Target, an Amphi-Trp domain-containing protein: MHGKPSNLTAESYNEQIEQLVALKSALARLDCVETMDINHDENGRIRGRVSLRHGERFYNFNETIVDHPVKIVAVYSDDRTETTPDGTRREAVEVRVLIRET

Starting design, a minibinder of 78 residues: MKKIKYYELEIRKKKGDSGRDYVVFSLRRDGRTQRFYFLADNVDAEDIREALKFFMKDLSEEDIELITADVIDFLENN

Computed backbone of the complex, before any changes:
Amino acid sequence: MHGKPSNLTAESYNEQIEQLVALKSALARLDCVETMDINHDENGRIRGRVSLRHGERFYNFNETIVDHPVKIVAVYSDDRTETTPDGTRREAVEVRVLIRET
Amino acid sequence: MKKIKYYELEIRKKKGDSGRDYVVFSLRRDGRTQRFYFLADNVDAEDIREALKFFMKDLSEEDIELITADVIDFLENN
Repeated sequence: MHGKPSNLTAESYNEQIEQLVALKSALARLDCVETMDINHDENGRIRGRVSLRHGERFYNFNETIVDHPVKIVAVYSDDRTETTPDGTRREAVEVRVLIRET
Repeated sequence: MKKIKYYELEIRKKKGDSGRDYVVFSLRRDGRTQRFYFLADNVDAEDIREALKFFMKDLSEEDIELITADVIDFLENN
């Protein structure tokens, strides 16, 4: 019967939590970030998506991401026509960025 | 332009504001366009599969592999 690696495991778990909190805090300060949904996946790695305001200021988002252990997997847009309350049709664009731990 | 089941697939290369090249593909159906941008020098097949699985709920595994192969082939020839 082997002893469990308690101290190393606990330190690794705390580091994963600190990395996620640091990333979410940094992104929350950016004005280009509208919403975020970032968590650990089933393997304990950071994964998620971030919605950007019309895709503007993507450069600031990218520069922030560089300081964290994640990469931009893809930038995704979903363009569709919508009708405004006054009956005018316009193109609606939703922009999201998929990230994952490197 | 290529059709994947119910979608029109277009793939192109686009230079971003920073001067870096992106591969961009779009899937179009019924007035809706779903578009994906990847850094052309920092993308592999698993990245493309992951993005398709994450954002597209109606693609089969076969469609995902076909789209991924087409994008990789485009990158290799452009």

The site lies on the target's β-strands. Strand 4 of the binder pairs with the backbone of target V75, S77 and D79, while helix 1 covers target V73, Y76 and L98 and reaches the basic side chains around them. Every structure and outcome here is a computed prediction that has not been tested by experiment.

Each mutant is made from the incumbent, the best design so far, and compared with it. Substitutions are always in the binder.

## Mutant 1: Y37F

Could Y37F cost the binder some of its grip on the target? Yes, the predicted grip loosens. Y37, on strand 4, lies against target V75 and shares a backbone hydrogen bond with it. Phenylalanine lacks only the hydroxyl, yet the mutant cannot be placed reliably on the target. The original contacts do not explain why the hydroxyl would matter.

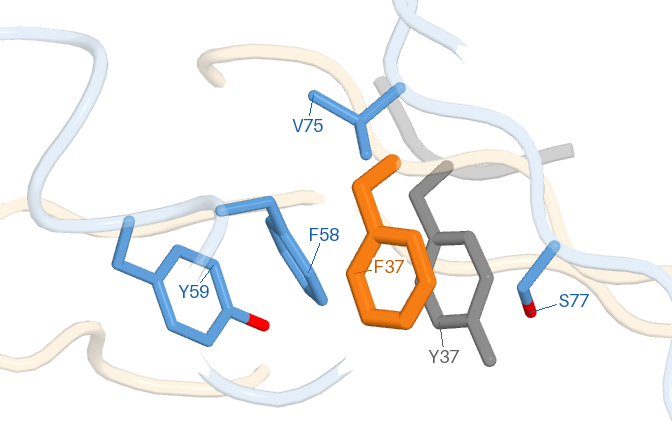
Y37F near target F58, Y59, V75 and S77, with the old side chain gray, the new one orange and target residues blue. The close-ups each come from a single predicted structure, whose polar contacts are dashed; the text goes by what most predictions agree on, which may be fewer bonds.

## Mutant 2: F55Q

What's the effect of F55Q on predicted binding? Negative, and strongly so. F55, on helix 1, nestles among target Y76, R96 and L98. With glutamine, no dependable pose emerges. A polar amide is probably a poor partner for an aromatic ring, a leucine and the hydrocarbon stem of an arginine.

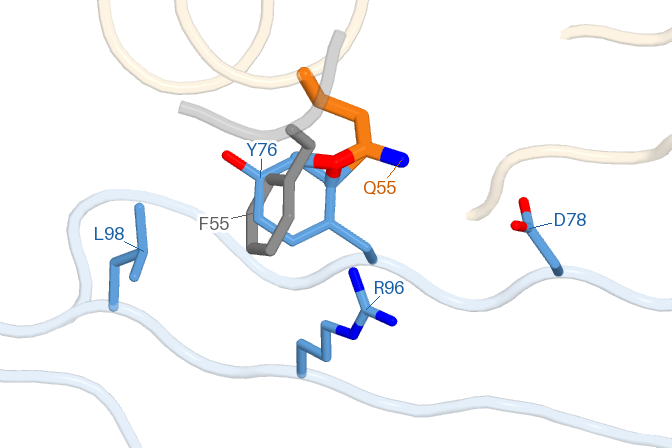
F55Q beside target Y76, R96 and L98.

## Mutant 3: R35K

How does R35K affect the binder's recognition of the target? Predicted recognition suffers. R35, on strand 4, pairs with the backbone of target S77 and forms a salt bridge with target D79. Lysine keeps the charge, but the binder's placement becomes uncertain. Arginine's longer reach and forked tip may suit the carboxylate better in this design.

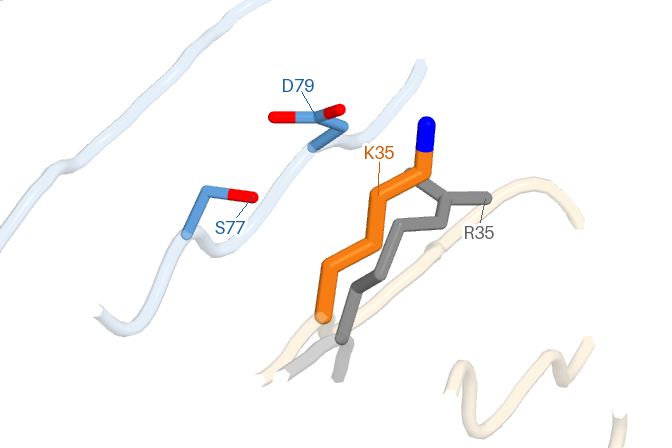
R35K beside target S77 and D79.

## Mutant 4: Q34Y/F38W

Is Q34Y/F38W a gain-of-affinity change? No, it sharply reduces predicted affinity. On strand 4, Q34 rests against target Y76 and hydrogen-bonds to it, while F38 covers target V73 and A74. The mutant finds no convincing fit. Both replacements are larger and might crowd the paired strands, but their effects cannot be separated.

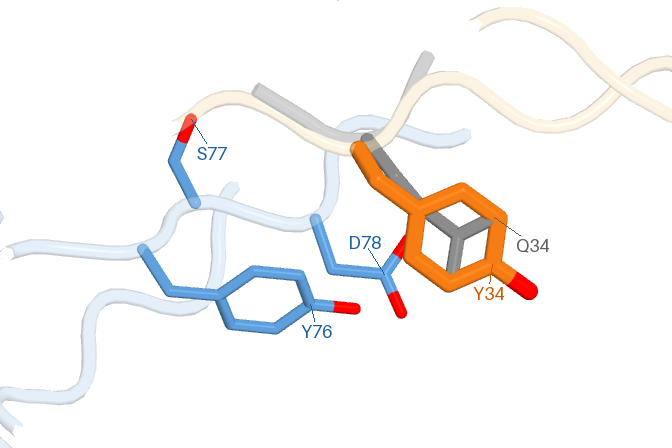
Q34Y laid onto the incumbent's pose, near target Y76, S77 and D78.

## Mutant 5: D47L

In terms of binding, is D47L an improvement or a regression over the incumbent? Neither; it is predicted to perform on par. D47, on helix 1, forms salt bridges with target K71 and R100, which leucine trades for nonpolar contact with target V73. Elsewhere, binder F55 gains a backbone hydrogen bond to target R96 and contact with target V97, binder F38 leaves target V73, and binder R32 no longer sits close to the like charge of target R80. Gains and losses may cancel, and the starting design stays.

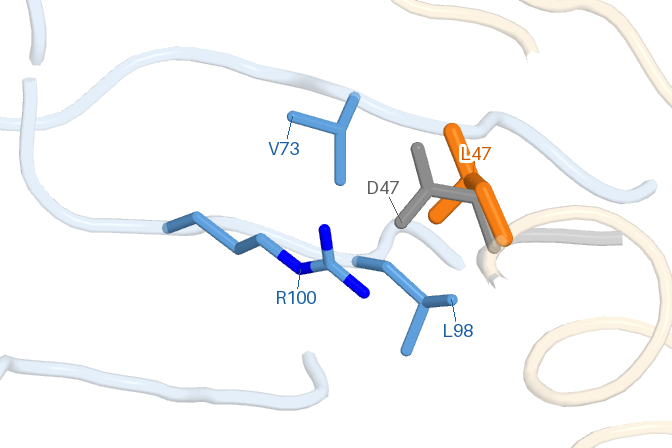
D47L near target V73, L98 and R100, with the old binder laid onto the new pose.

## Mutant 6: F36Y/F55L

Could F36Y/F55L weaken the binder's hold? Yes, the modelled hold weakens greatly. Both phenylalanines, F36 on strand 4 and F55 on helix 1, touch target Y76. With a hydroxyl added to one ring and the other ring gone, the complex is no longer well defined. Leucine may fill too little space, or the hydroxyl may be awkward to bury.

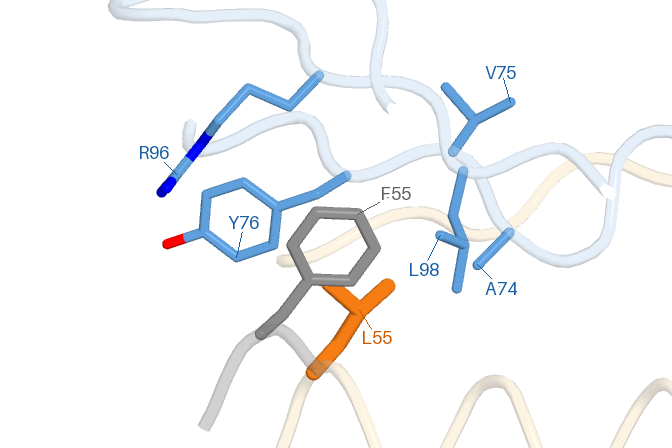
F55L among target A74, Y76, R96 and L98.

## Mutant 7: A51F/F55W

What does A51F/F55W do to predicted binding? The effect is negative, by a wide margin. A51, a helical turn from F55, only grazes target A74 and L98. Enlarging both binder residues leaves no trustworthy pose. Overfilling the space between helix and target is a plausible cause, though neither substitution is tested alone.

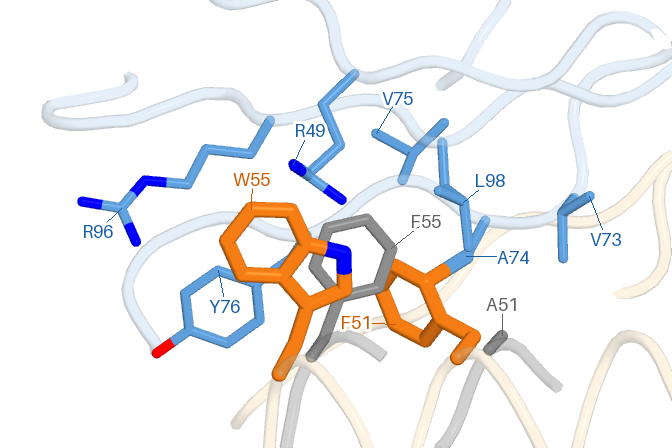
A51F/F55W facing target A74, Y76, R96 and L98.

## Mutant 8: G31N/N42T

What happens to recognition of the target with G31N/N42T? Predicted recognition improves. Both positions lie in loops. G31 only brushes target D79 and R80, whereas N31 makes a backbone-to-backbone hydrogen bond with target T81. N42 skims target K71, and T42 has no lasting contact. Binder R32 also settles against target R80, and binder Q34 against target D78.

The contacts suggest that the strand pairing grows longer, although the credit belongs to the two substitutions together. Both are carried forward in the new incumbent.

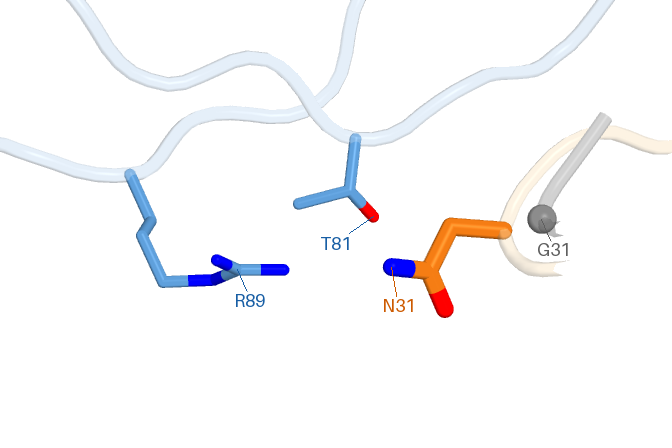
G31N near target T81 and R89.

## Mutant 9: F55K

Is F55K a gain-of-affinity substitution? No, computed affinity falls steeply. The ring that lies against target Y76, R96 and L98 is lost, and the binder has no settled position. Lysine would bring a positive charge onto a largely nonpolar patch beside an arginine, though the earlier glutamine result suggests that added charge is not needed to spoil this contact.

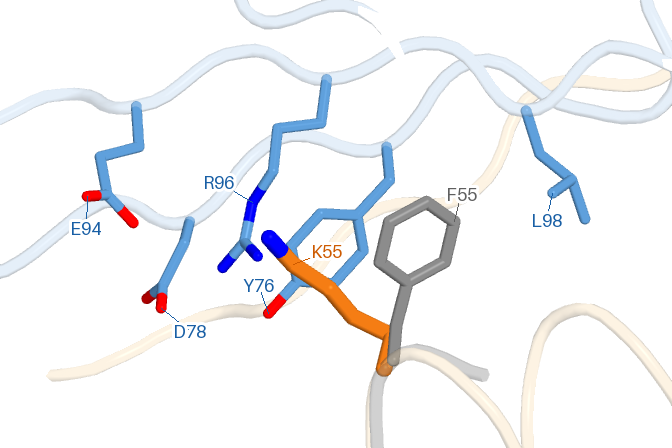
F55K laid onto the incumbent's pose, near target Y76, R96 and L98.

## Mutant 10: T33V

For binding, is T33V a step forward or back from the incumbent? Neither; the two are predicted to be about level. On strand 4, valine keeps the backbone hydrogen bond that threonine makes with target D79. Both residues are β-branched and comfortable in strands, and the hydroxyl appears dispensable. The incumbent keeps T33.

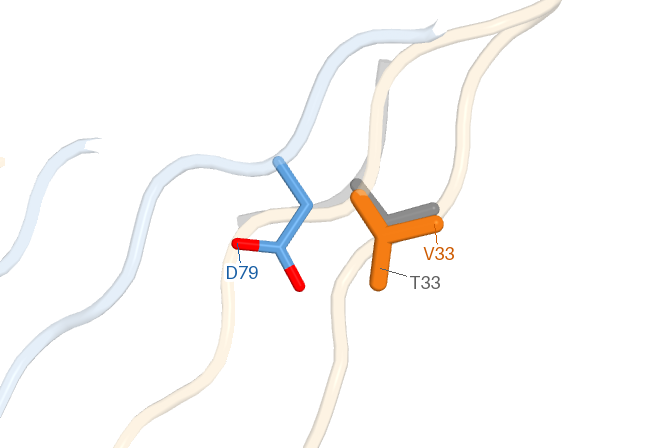
T33V beside target D79.

## Mutant 11: Y37E/E50Q

Could Y37E/E50Q cost the binder some grip? Yes, the grip is expected to loosen. E37 retains the backbone bond to target V75 but loses tyrosine's side-chain contact with it. On helix 1, E50 forms salt bridges with target R47 and R100 and leans on target R47 and L98; neutral Q50 makes only glancing contact with target R47, V73 and L98. Either loss could be responsible, and a new hydrogen bond from binder R35 to target S77 evidently does not compensate.

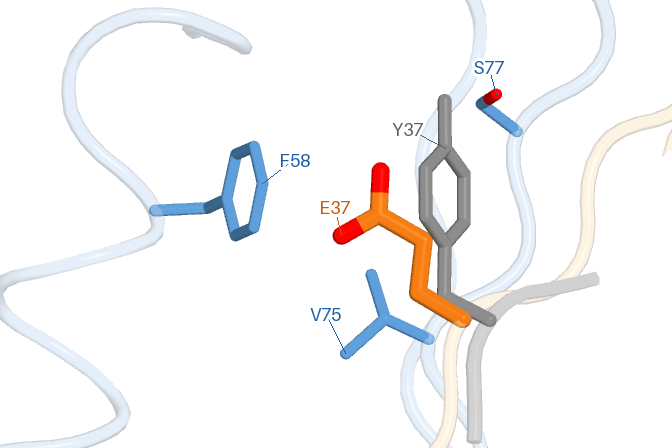
Y37E near target F58, V75 and S77.

## Mutant 12: F36L

What's the effect of F36L on predicted binding? Neutral. Leucine meets target Y76 as phenylalanine does, suggesting that a nonpolar side chain is enough here without an aromatic ring. Binder N31 gains a hydrogen bond to the backbone of target T81, while binder Q34 loses touch with target D78. The incumbent keeps F36.

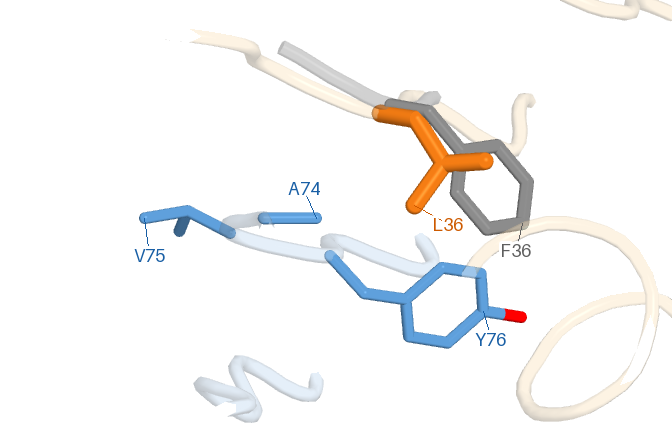
F36L beside target A74, V75 and Y76.

## Mutant 13: F36Y/D47Q

How well does the binder recognise the target with F36Y/D47Q? Modelled recognition suffers badly. In the incumbent, F36 touches target Y76, while D47 touches target V73 and forms a salt bridge with target R100. The mutant yields no reliable complex. Since position 47 tolerated an uncharged leucine earlier, and both mutants containing F36Y fare very poorly, suspicion falls on the tyrosine hydroxyl. That remains an inference, because F36Y is never tested alone.

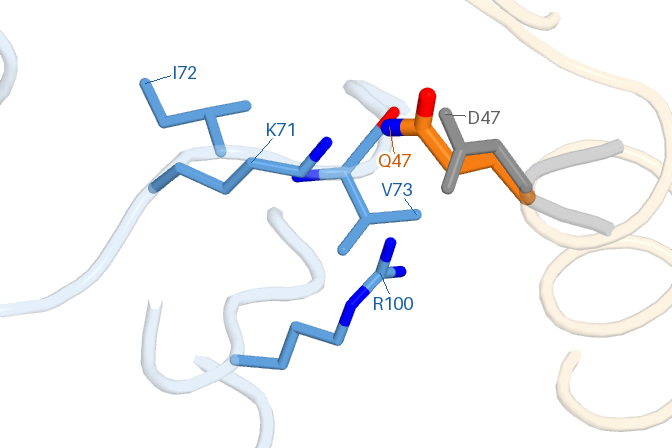
D47Q laid onto the incumbent's pose, near target K71, V73 and R100.

## Mutant 14: D47E

Does D47E bring a gain in affinity? No, predicted affinity is essentially unchanged. The longer glutamate keeps the contacts with target V73 and R100 and adds a salt bridge to target K71. Binder N31 also gains a hydrogen bond to the backbone of target T81. Surface salt bridges compete with water, which may be why the addition brings so little. D47 stays.

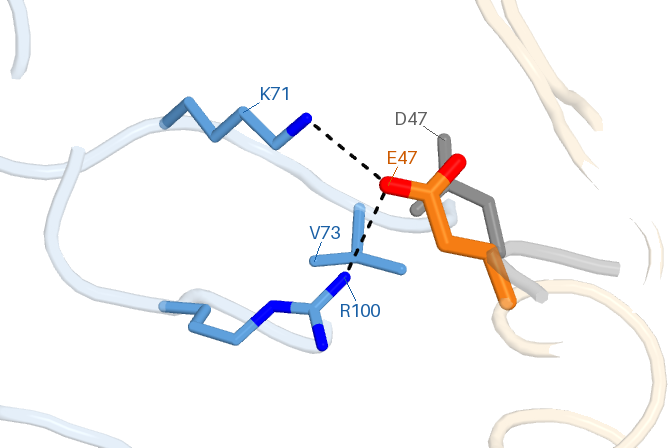
D47E beside target K71, V73 and R100.

## Mutant 15: F54V

In terms of binding, is F54V an improvement or a regression over the incumbent? A predicted improvement. F54, on helix 1, lies against target R49 and L98, while the smaller valine keeps only the R49 contact. Losing a contact does not explain the gain; perhaps less bulk lets the helix sit more comfortably. F54V is carried forward.

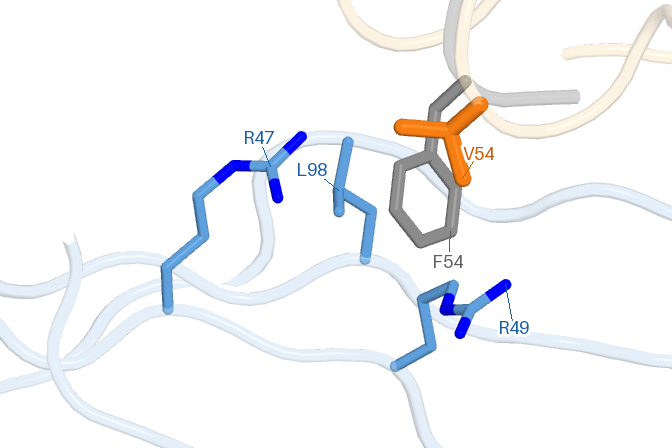
F54V near target R47, R49 and L98.

## Mutant 16: R35K/F38H

Could R35K/F38H loosen the binder's grip? No, the computed grip stays much as before. K35 keeps the backbone bond to target S77 but loses the salt bridge with target D79. H38 preserves phenylalanine's contact with target A74 and adds a hydrogen bond to the backbone of target V73, while binder D47 gains a salt bridge with target K71.

R35K alone was harmful earlier, so these gains may offset its cost, or the present incumbent may tolerate it better. Neither substitution is kept.

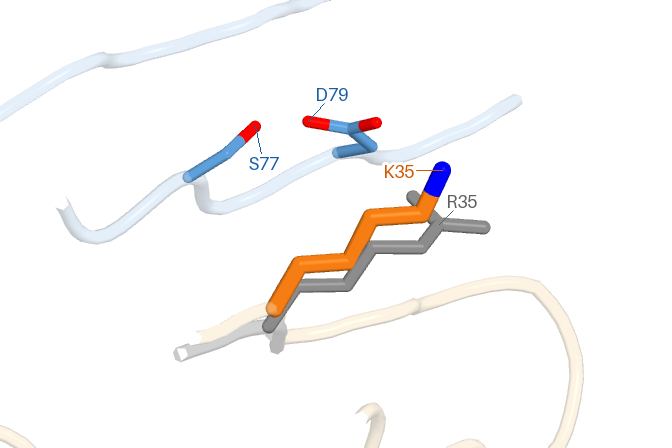
R35K next to target S77 and D79.

## The resulting design

The best design overall carries G31N/N42T/F54V: MKKIKYYELEIRKKKGDSGRDYVVFSLRRDNRTQRFYFLADTVDAEDIREALKVFMKDLSEEDIELITADVIDFLENN

It is predicted to bind far better than the starting design, and its interface is modelled with confidence.

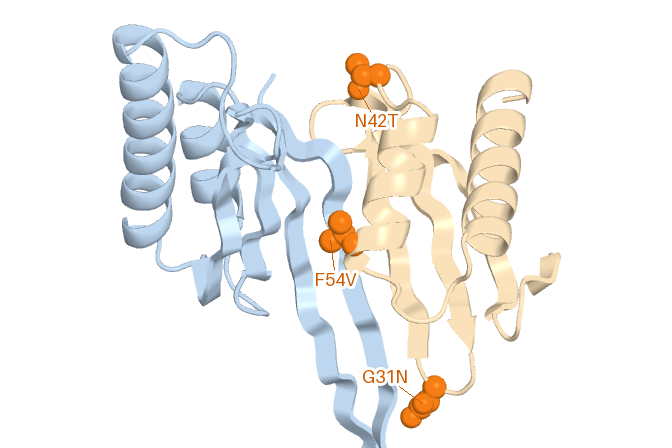
The whole final complex, with the target pale blue, the binder pale orange and the side chains changed by G31N/N42T/F54V as orange spheres.

## What this target wants from a binder

The predictions favor a binder strand that extends the target's sheet, with the backbones of binder positions 37, 35 and 33 bonded to target V75, S77 and D79. Binder N31, introduced together with T42, continues that pairing to target T81. Along the binder strand, position 33 accepts threonine or valine, and 36 accepts phenylalanine or leucine. Tyrosine is preferred at 37, and arginine is the safer choice at 35, opposite target D79.

On the binder helix, the predictions favor phenylalanine at 55, against target Y76, R96 and L98; every mutant that replaces it fares far worse. Its neighbor at 54 does better as valine than as phenylalanine. Glutamate at 50 is worth keeping opposite target R47 and R100, though its contribution is not isolated, while binder position 47 accepts aspartate, glutamate or leucine.

The clearest thing to avoid is a polar or charged residue at binder position 55. The paired substitutions also argue, less directly, against tyrosine at 36 and against the added bulk of Q34Y/F38W or A51F/F55W.